Substitutions in an antibody Fv against S100-B

The target is protein S100-B from Lates.

Target sequence: MTDLETSMATIIAVFQKYSEREGDKHKLKKSELKDLLNDELPELMAHVKDQATLDSLMESLDTDGDAECDFQEFMTFISMVTVCCHEFFEHEDE

Starting Fv, with VH and VL each numbered sequentially: VH: QVQLVQSGAEVKKPGASVKVSCKASGYNFLTAKINWVRQAPGQGLEWMGWIFAGIDYANYAQKVQGRVTMTADTSTSTAYMDLRSLRSDDTAVYYCARDDLLGPFIGGYGMDVWGQGTTVTVSS VL: DIVMTQTPLSLSVTPGQPASISCKSSQSLLDDDGLNDLYWYLQKPGQPPQLLIYEASNRESGVPDRFSGSGSGTDFTLKISRVEAEDVGIYYCMQDRFFPPTFGQGTKVEIK

Computed backbone of the complex, before any changes:
């Protein structure tokens, strides 16, 4: 078993867990995305302190303006957050 | 060699429960959903639900919601389907089937590997 | 739930002749990536189902090239260019774009 393959499958499964609730299971509706962020990324959401920041985050996940988030948009967000966290640790270790 | 091996046939009375096992081998159990599909005698295929062992999550068909629990034991790579409050119309062959979420990477798509089936007969 | 309708429900075919099975979905299965979440399974007598075609048109590994899938959106077809005795069984289409996954009623293919 490999940690990276398992992690990749887990990310896909978490996305599907929320996207399956209504409509096309390949898309997260705005309500499903909000549930996903609150339930699966509670530490990230705990650092979102105002509505303007939350609105900006939600808008960034809907890059084509259709009020839904596809998997590629979701992965772009995950990548951005992960890179940010990785760079933070590098600076802390200097 | 990817395999799903299911537990043996069961005969049950109405009101009882049945727990069918599905032991996986030859692949990463944590990267795939295990689907459960049943087939009543002379009937078509009916999807019952799936379990993803990599997270604590299962989702069920509405028809069996409330009577079914799907679980997985990652230490033995075994999925389970527990169907309760059995009725005569639950008589069927029950299949488990793998759907690997990394399928495009490994050359597998959809429910590409199936167990041999478990016959459950519910009769008084 | 998405309704998958197969026609015909039964086929009797002379060996070596072509066969064609239609599958229609109640909603489009074409996603934004241009892929159709439509699958074909064959259940031979006494066996579990086996995957034949994924994403409407791609043959699973080990499936003979006499099997082909086509179609997009709501209308799909499975063709067998020359039916052989080993192709006897029940063919199912399945959609997996919308929860829950749903199967067609099945098409029984027999040799006459």
């Amino acid at each position: 078993m490999t940690d990276l393959e398992t992690s990749m499958a887990t990310i896909i499964a978490v996305f599907q867990k929320y996207s399956e609730r209504e409509g096309d299971k390949h898309k997260l509706k705005k309500s499903e995305l909000k549930d996903l962020l609150n339930d699966e990324l509670p530490e990230l959401m705990a650092h979102v302190k105002d509505q303007a920041t939350l609105d900006s985050l939600m808008e960034s996940l809907d890059t084509d303006g259709d009020a839904e988030c596809d998997f590629q948009e979701f992965m772009t967000f995950i990548s951005m957050v992960t890179v940010c966290c990785h760079e933070f640790f590098e600076h802390e270790d200097e | 060699q990817v395999q799903l091996v299911q537990s043996g046939a069961e005969v049950k009375k109405p009101g009882a429960s049945v727990k069918v096992s599905c032991k996986a081998s030859g692949y990463n159990f944590l990267t795939a959903k295990i689907n459960w599909v049943r087939q009543a005698p002379g009937q078509g295929l009916e999807w019952m639900g799936w379990i993803f062992a990599g997270i604590d999550y299962a989702n069920y068909a509405q028809k069996v919601q409330g009577r079914v629990t799907m679980t997985a034991d990652t230490s033995t790579s075994t999925a389970y389907m527990d169907l309760r409050s059995l009725r005569s119309d639950d008589t069927a062959v029950y299949y488990c089937a793998r759907d690997d979420l990394l399928g495009p990477f490994i050359g597998g798509y959809g429910m590409d590997v199936w167990g041999q089936g478990t016959t459950v007969t519910v009769s008084s | 739930d998405i309704v998958m309708t197969q026609t015909p429900l039964s086929l009797s075919v002379t060996p070596g002749q072509p066969a064609s099975i239609s599958c229609k979905s109640s909603q489009s299965l074409l996603d934004d990536d241009g892929l159709n979440d439509l699958y074909w399974y064959l259940q031979k007598p006494g066996q579990p189902p086996q995957l034949l075609i994924y994403e409407a048109s791609n043959r699973e590994s080990g499936v003979p090239d006499r099997f082909s899938g086509s179609g997009s959106g709501t209308d799909f077809t499975l063709k067998i260019s020359r039916v052989e005795a080993e192709d006897v069984g029940i063919y199912y289409c399945m959609q997996d774009r919308f929860f829950p996954p749903t199967f067609g009623q099945g098409t029984k293919v027999e040799i006459k």

All structures and outcomes here are predictions from a structural model, and none has been measured.

1. What happens with VH N59R, which puts a long, positive side chain in CDR-H2? Result: Predicted affinity decreases. N59 hydrogen-bonds to target E20, whereas arginine bonds to the backbone of E20 and R21 and lies against R21. VH K33 also loses its bond to target Q16. The short amide probably fits this space better, and the starting design remains the baseline.

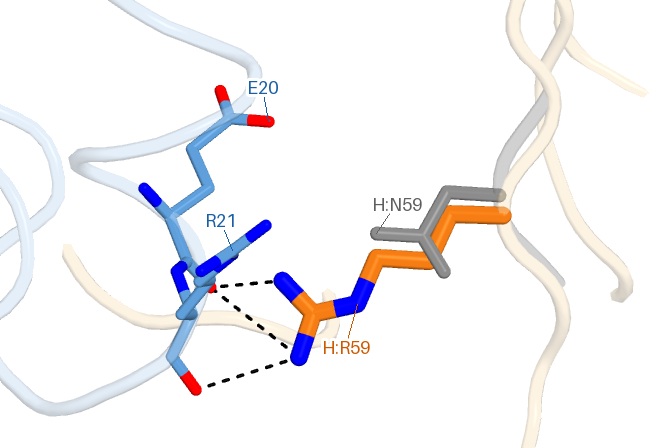
VH N59R with target E20 and R21; in close-ups the old side chain is gray, the new one orange and the target's residues blue. Throughout, dashed lines are the polar contacts of just the one model drawn; the text counts only contacts that most of the models share.

2. How does VL R97L, which removes a charge from CDR-L3, compare? Result: The calculation favors it. Leucine gives up the salt bridge to target D24 but still rests against that residue and keeps the backbone hydrogen bond to K25. VH Y57 gains a bond to target E20, while VH K33 and W50 lose their polar links there. The D24 salt bridge appears dispensable, and this mutant becomes the baseline.

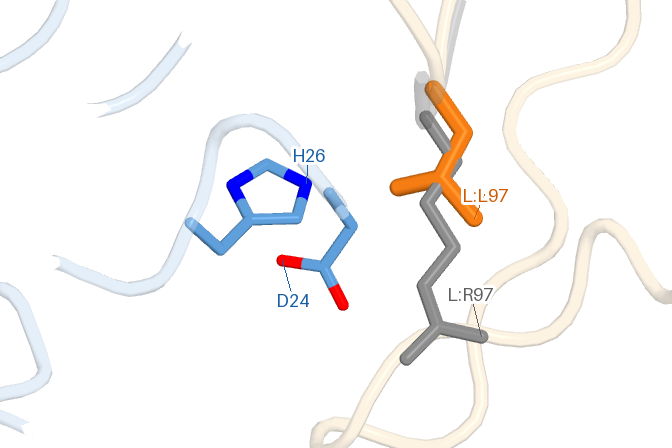
VL R97L with target D24 and H26.

3. What does an aromatic ring do in CDR-H2, as in VH I55F? Result: Predicted affinity decreases sharply. Phenylalanine keeps isoleucine's contacts with target A13 and V14 and adds T10, while VH F52 shifts from Q16 toward A9 and T10. The contacts do not explain so large a loss, though the ring may be too bulky against this helix.

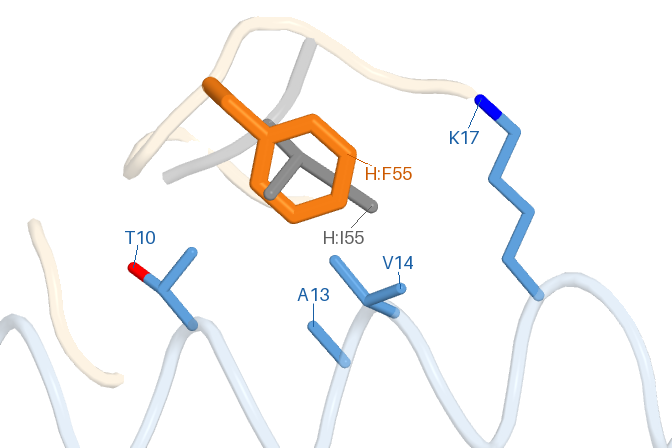
VH I55F with target T10, A13, V14 and K17.

4. What about VH W50H+G54N, both in CDR-H2? Result: Predicted affinity increases. In the baseline, W50 only grazes target E20 and G54 has no stable contact. H50 now hydrogen-bonds to E20, although VH Y57 stops doing so, and N54 bonds to target T10 and the backbone of A9. Either substitution could be responsible, and both enter the baseline.

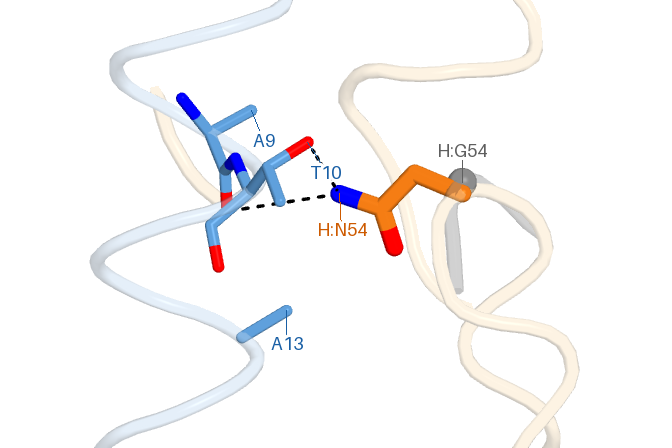
VH G54N with target A9, T10 and A13.

5. What follows from VL D32G, which removes a side chain from CDR-L1? Result: Predicted affinity is essentially unchanged. Glycine loses the salt bridge to target K27 and merely brushes D24. The aspartate also sits near target D66, so lost attraction and relieved repulsion may cancel. The baseline keeps D32.

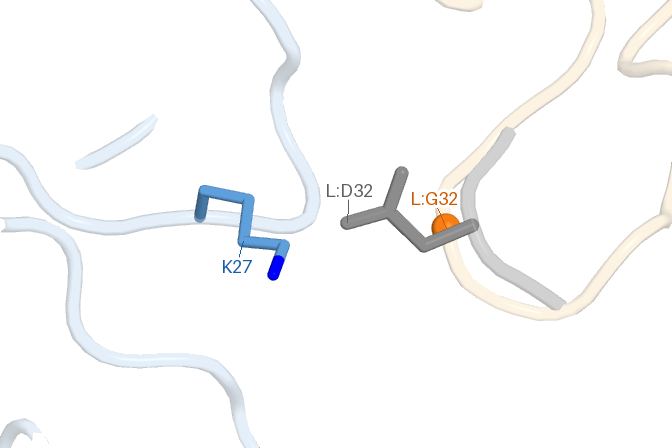
VL D32G with target K27.

6. How do the charged residues of VH Y57E + VL L97E+F99R fare? Result: The calculation strongly disfavors them. In the baseline, Y57 lies against target K17, L97 against D24 and H26, and F99 against E20. The mutant cannot be placed reliably on the target, so its contacts are unknown and no single substitution can be blamed.

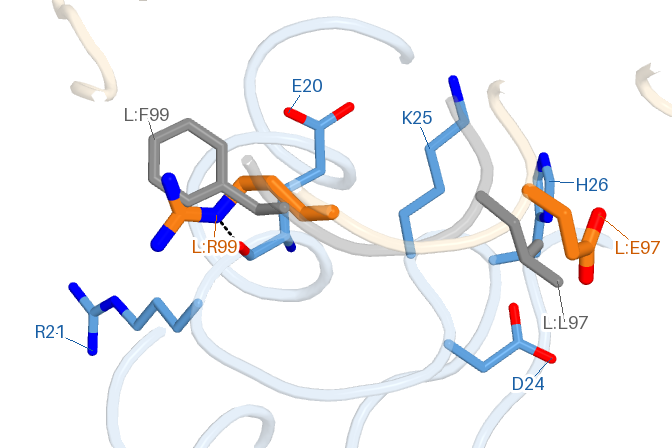
VL L97E+F99R with target E20, R21, D24, K25 and H26.

7. What is the effect of VH F52L, a smaller hydrophobic residue in CDR-H2? Result: Predicted affinity decreases. Phenylalanine spans target A13 and Q16, while leucine reaches only A13. The broad ring probably covers this face of the helix better, and F52 stays.

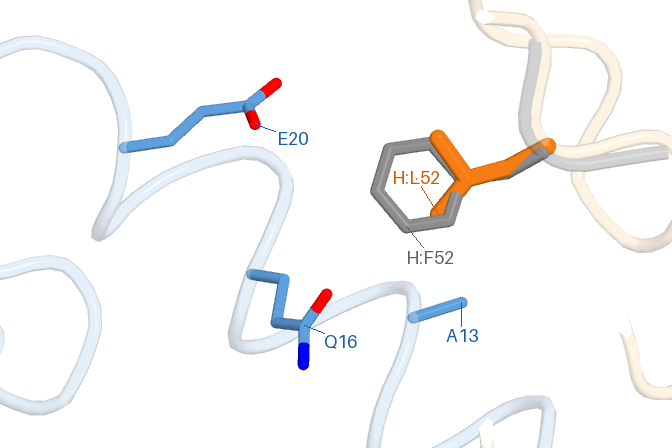
VH F52L with target A13, Q16 and E20.

8. Where does VH K33R+Y57P + VL D31S leave the design? Result: This mutant is strongly disfavored by the calculation. R33 gains a hydrogen bond to target Q16 but, like lysine, sits near the positive K25. P57 and S31 largely withdraw from target K17 and H26, respectively, and VH N54 loses its bond to the A9 backbone. These losses may outweigh the new bond, and proline could also distort the loop.

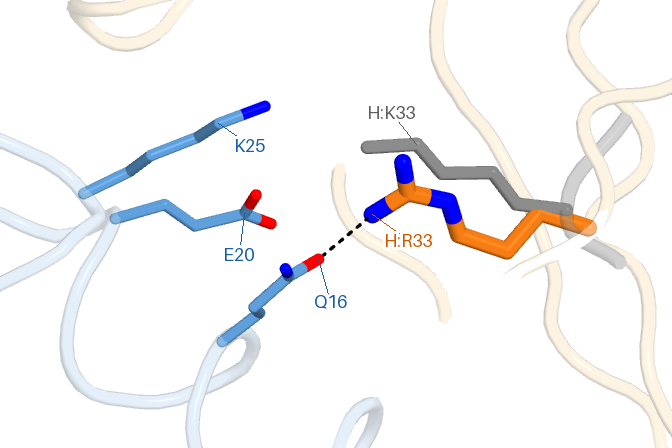
VH K33R with target Q16, E20 and K25.

9. What comes of VH Y57S+L102Y + VL L97D? Result: There is a large decrease in predicted affinity. In CDR-H3, Y102 keeps leucine's contacts with target E5, M8 and A9, adds I12 and hydrogen-bonds to the helix backbone. However, S57 scarcely reaches target K17, and D97 retains only its backbone bond to K25. VL D31 and D33 also end up near target D24 and D70. Lost packing and repulsion are plausible causes, so the tyrosine cannot be judged separately.

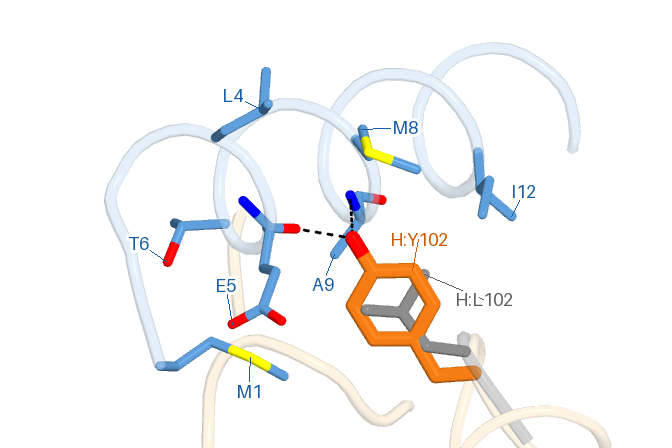
VH L102Y with target E5, M8, A9 and I12 among the residues drawn.

10. What does VH Y57E do on its own? Result: Predicted affinity decreases steeply. Glutamate stays against target K17 and forms a salt bridge with it, and VH K33 forms one with E20. Meanwhile, VH I55 loses touch with K17, and VL D32 no longer nestles against K27. Charge pairing apparently cannot replace the ring, perhaps because an acid is costly to desolvate so near target E20.

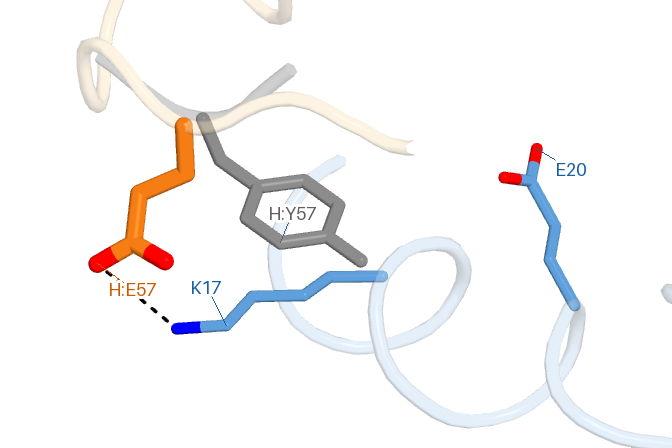
VH Y57E with target K17 and E20.

11. How does the calculation treat VH L102K + VL F98L? Result: It disfavors the pair by a wide margin. L102 covers target E5, M8 and A9, but lysine finds no lasting partner, even with acidic E5 nearby. Neighboring VH L101 loses A9 and A13, and VL L98 keeps target G23 but loses D24. Weaker nonpolar packing at both sites is a likely explanation.

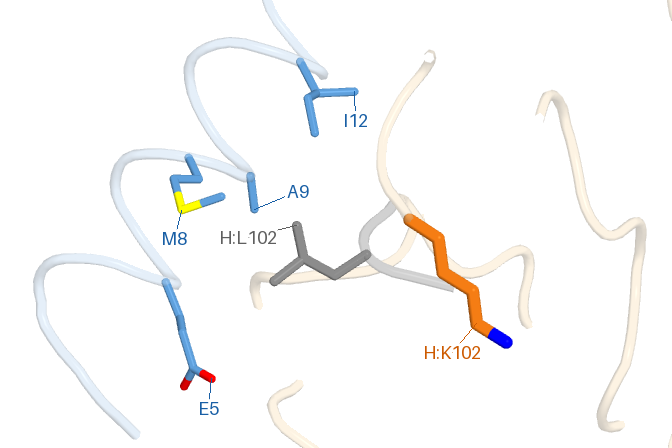
VH L102K with target E5, M8, A9 and I12.

12. What about the three nonpolar residues of VH Y57I + VL D32P+F99L? Result: Predicted affinity decreases greatly. I57 still meets target K17, and P32 touches H26 and K27 without the salt bridge. L99 hardly reaches target E20, which phenylalanine covers. Since losing that salt bridge makes little difference in mutant 5, the missing rings or proline's rigidity are likelier causes.

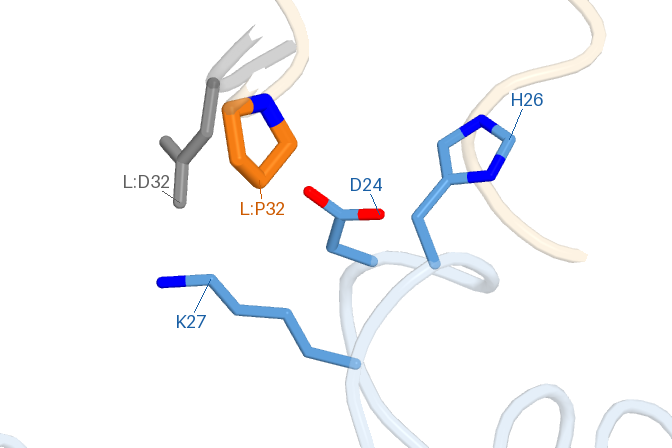
VL D32P with target D24, H26 and K27.

13. What happens with VH K33T+F105L, in CDR-H1 and CDR-H3? Result: The calculation shows no clear preference. Threonine removes the positive charge near target K25 but makes no steady contact of its own. L105 settles against target E5, which F105 only skims. Neither substitution is kept.

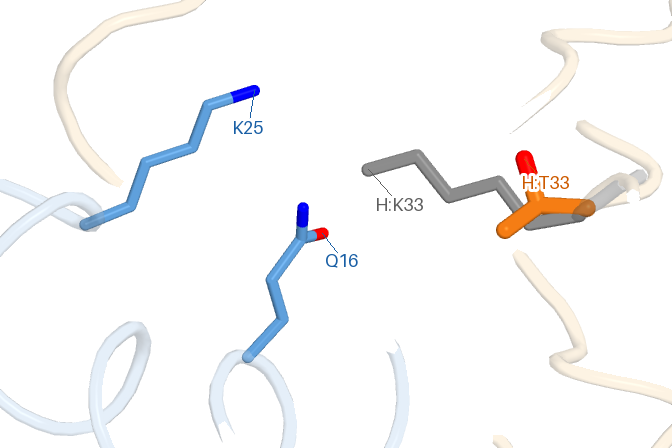
VH K33T with target Q16 and K25.

14. And with VH K33F+N54Q+F105L? Result: Predicted affinity increases. F33 removes the charge near target K25 and lies against Q16. Q54 trades asparagine's hydrogen bonds for packing against target T6 and T10, while L105 just grazes M8. VH Y57 regains its bond to target E20. Mutant 13 also drops the charge and carries L105, so the gain probably involves F33, Q54 or both. All three enter the baseline.

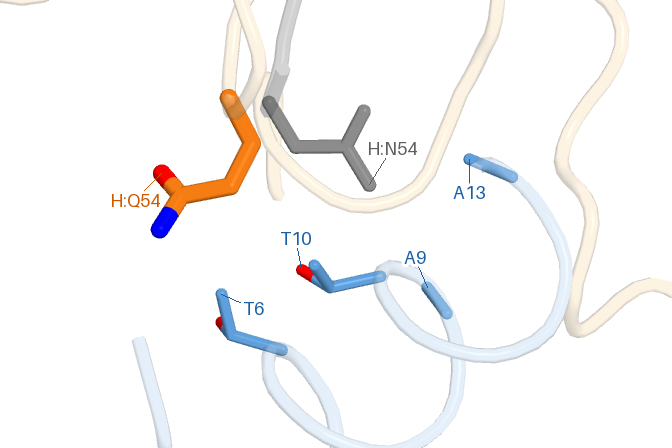
VH N54Q with target T6, A9, T10 and A13.

15. What does VH F33L+F52M+Y57F do? Result: The mutant is disfavored by the calculation. L33 all but loses target Q16. M52 keeps A13 and reaches Q16 and K17 but leaves A9, while F57 keeps K17 and lacks the hydroxyl to bond with E20. VH Q54 also slips from target T6 and T10 toward A13. Any of these changes could contribute.

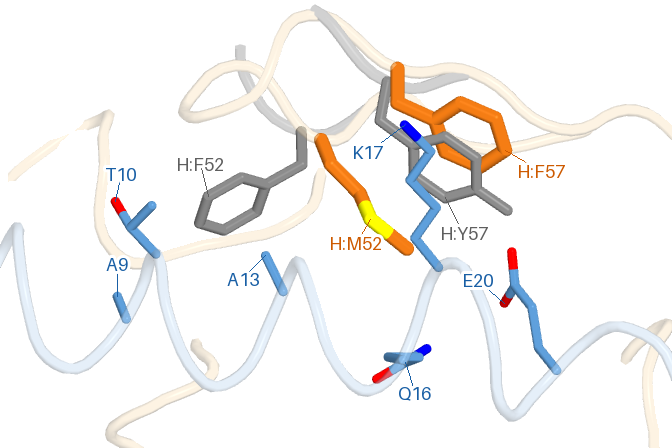
VH F52M+Y57F with target A9, T10, A13, Q16, K17 and E20.

The best design is mutant 14, which carries VH K33F+W50H+G54Q+F105L + VL R97L relative to the start. Its predicted affinity is far higher, and its interface is modelled with confidence.

Final sequence: VH: QVQLVQSGAEVKKPGASVKVSCKASGYNFLTAFINWVRQAPGQGLEWMGHIFAQIDYANYAQKVQGRVTMTADTSTSTAYMDLRSLRSDDTAVYYCARDDLLGPLIGGYGMDVWGQGTTVTVSS VL: DIVMTQTPLSLSVTPGQPASISCKSSQSLLDDDGLNDLYWYLQKPGQPPQLLIYEASNRESGVPDRFSGSGSGTDFTLKISRVEAEDVGIYYCMQDLFFPPTFGQGTKVEIK

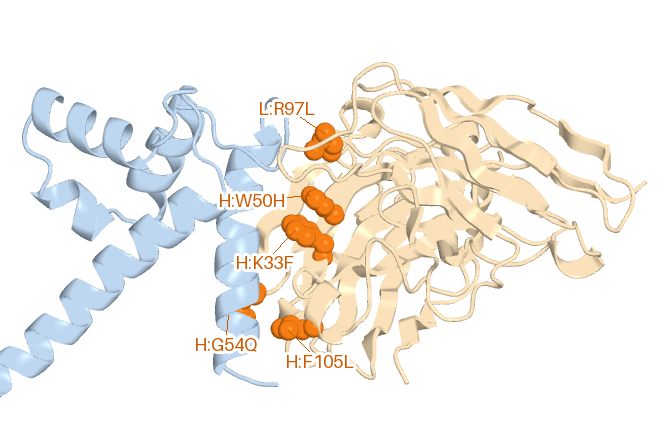
The final complex, with the target pale blue, the binder pale orange and side chains that differ from the start as orange spheres.

What does this target want from a binder? Along its helix from E5 to K17, the predictions favor uncharged, mostly hydrophobic cover: an aromatic ring at VH 52, isoleucine at VH 55 and leucines at VH 101 and 102. VH F33 against Q16 and VH Q54 against T6 and T10 are favored as part of a combination. Around target K17 and E20, the favored design uses the rings of VH Y57 and VL F99, with neutral hydrogen bonds to E20 from VH H50, N59 and Y57. On the G23–K27 loop, it uses VL L97 and F98 for packing, VL D96 to pair with K25 and VL D37 to bond with H26.

The predictions argue against phenylalanine at VH 55, leucine at VH 52, glutamate at VH 57 and arginine at VH 59. Combinations that put lysine at VH 102 or an acid at VL 97 also fare badly. On this charged surface, close packing and neutral hydrogen bonds are generally favored over added salt bridges.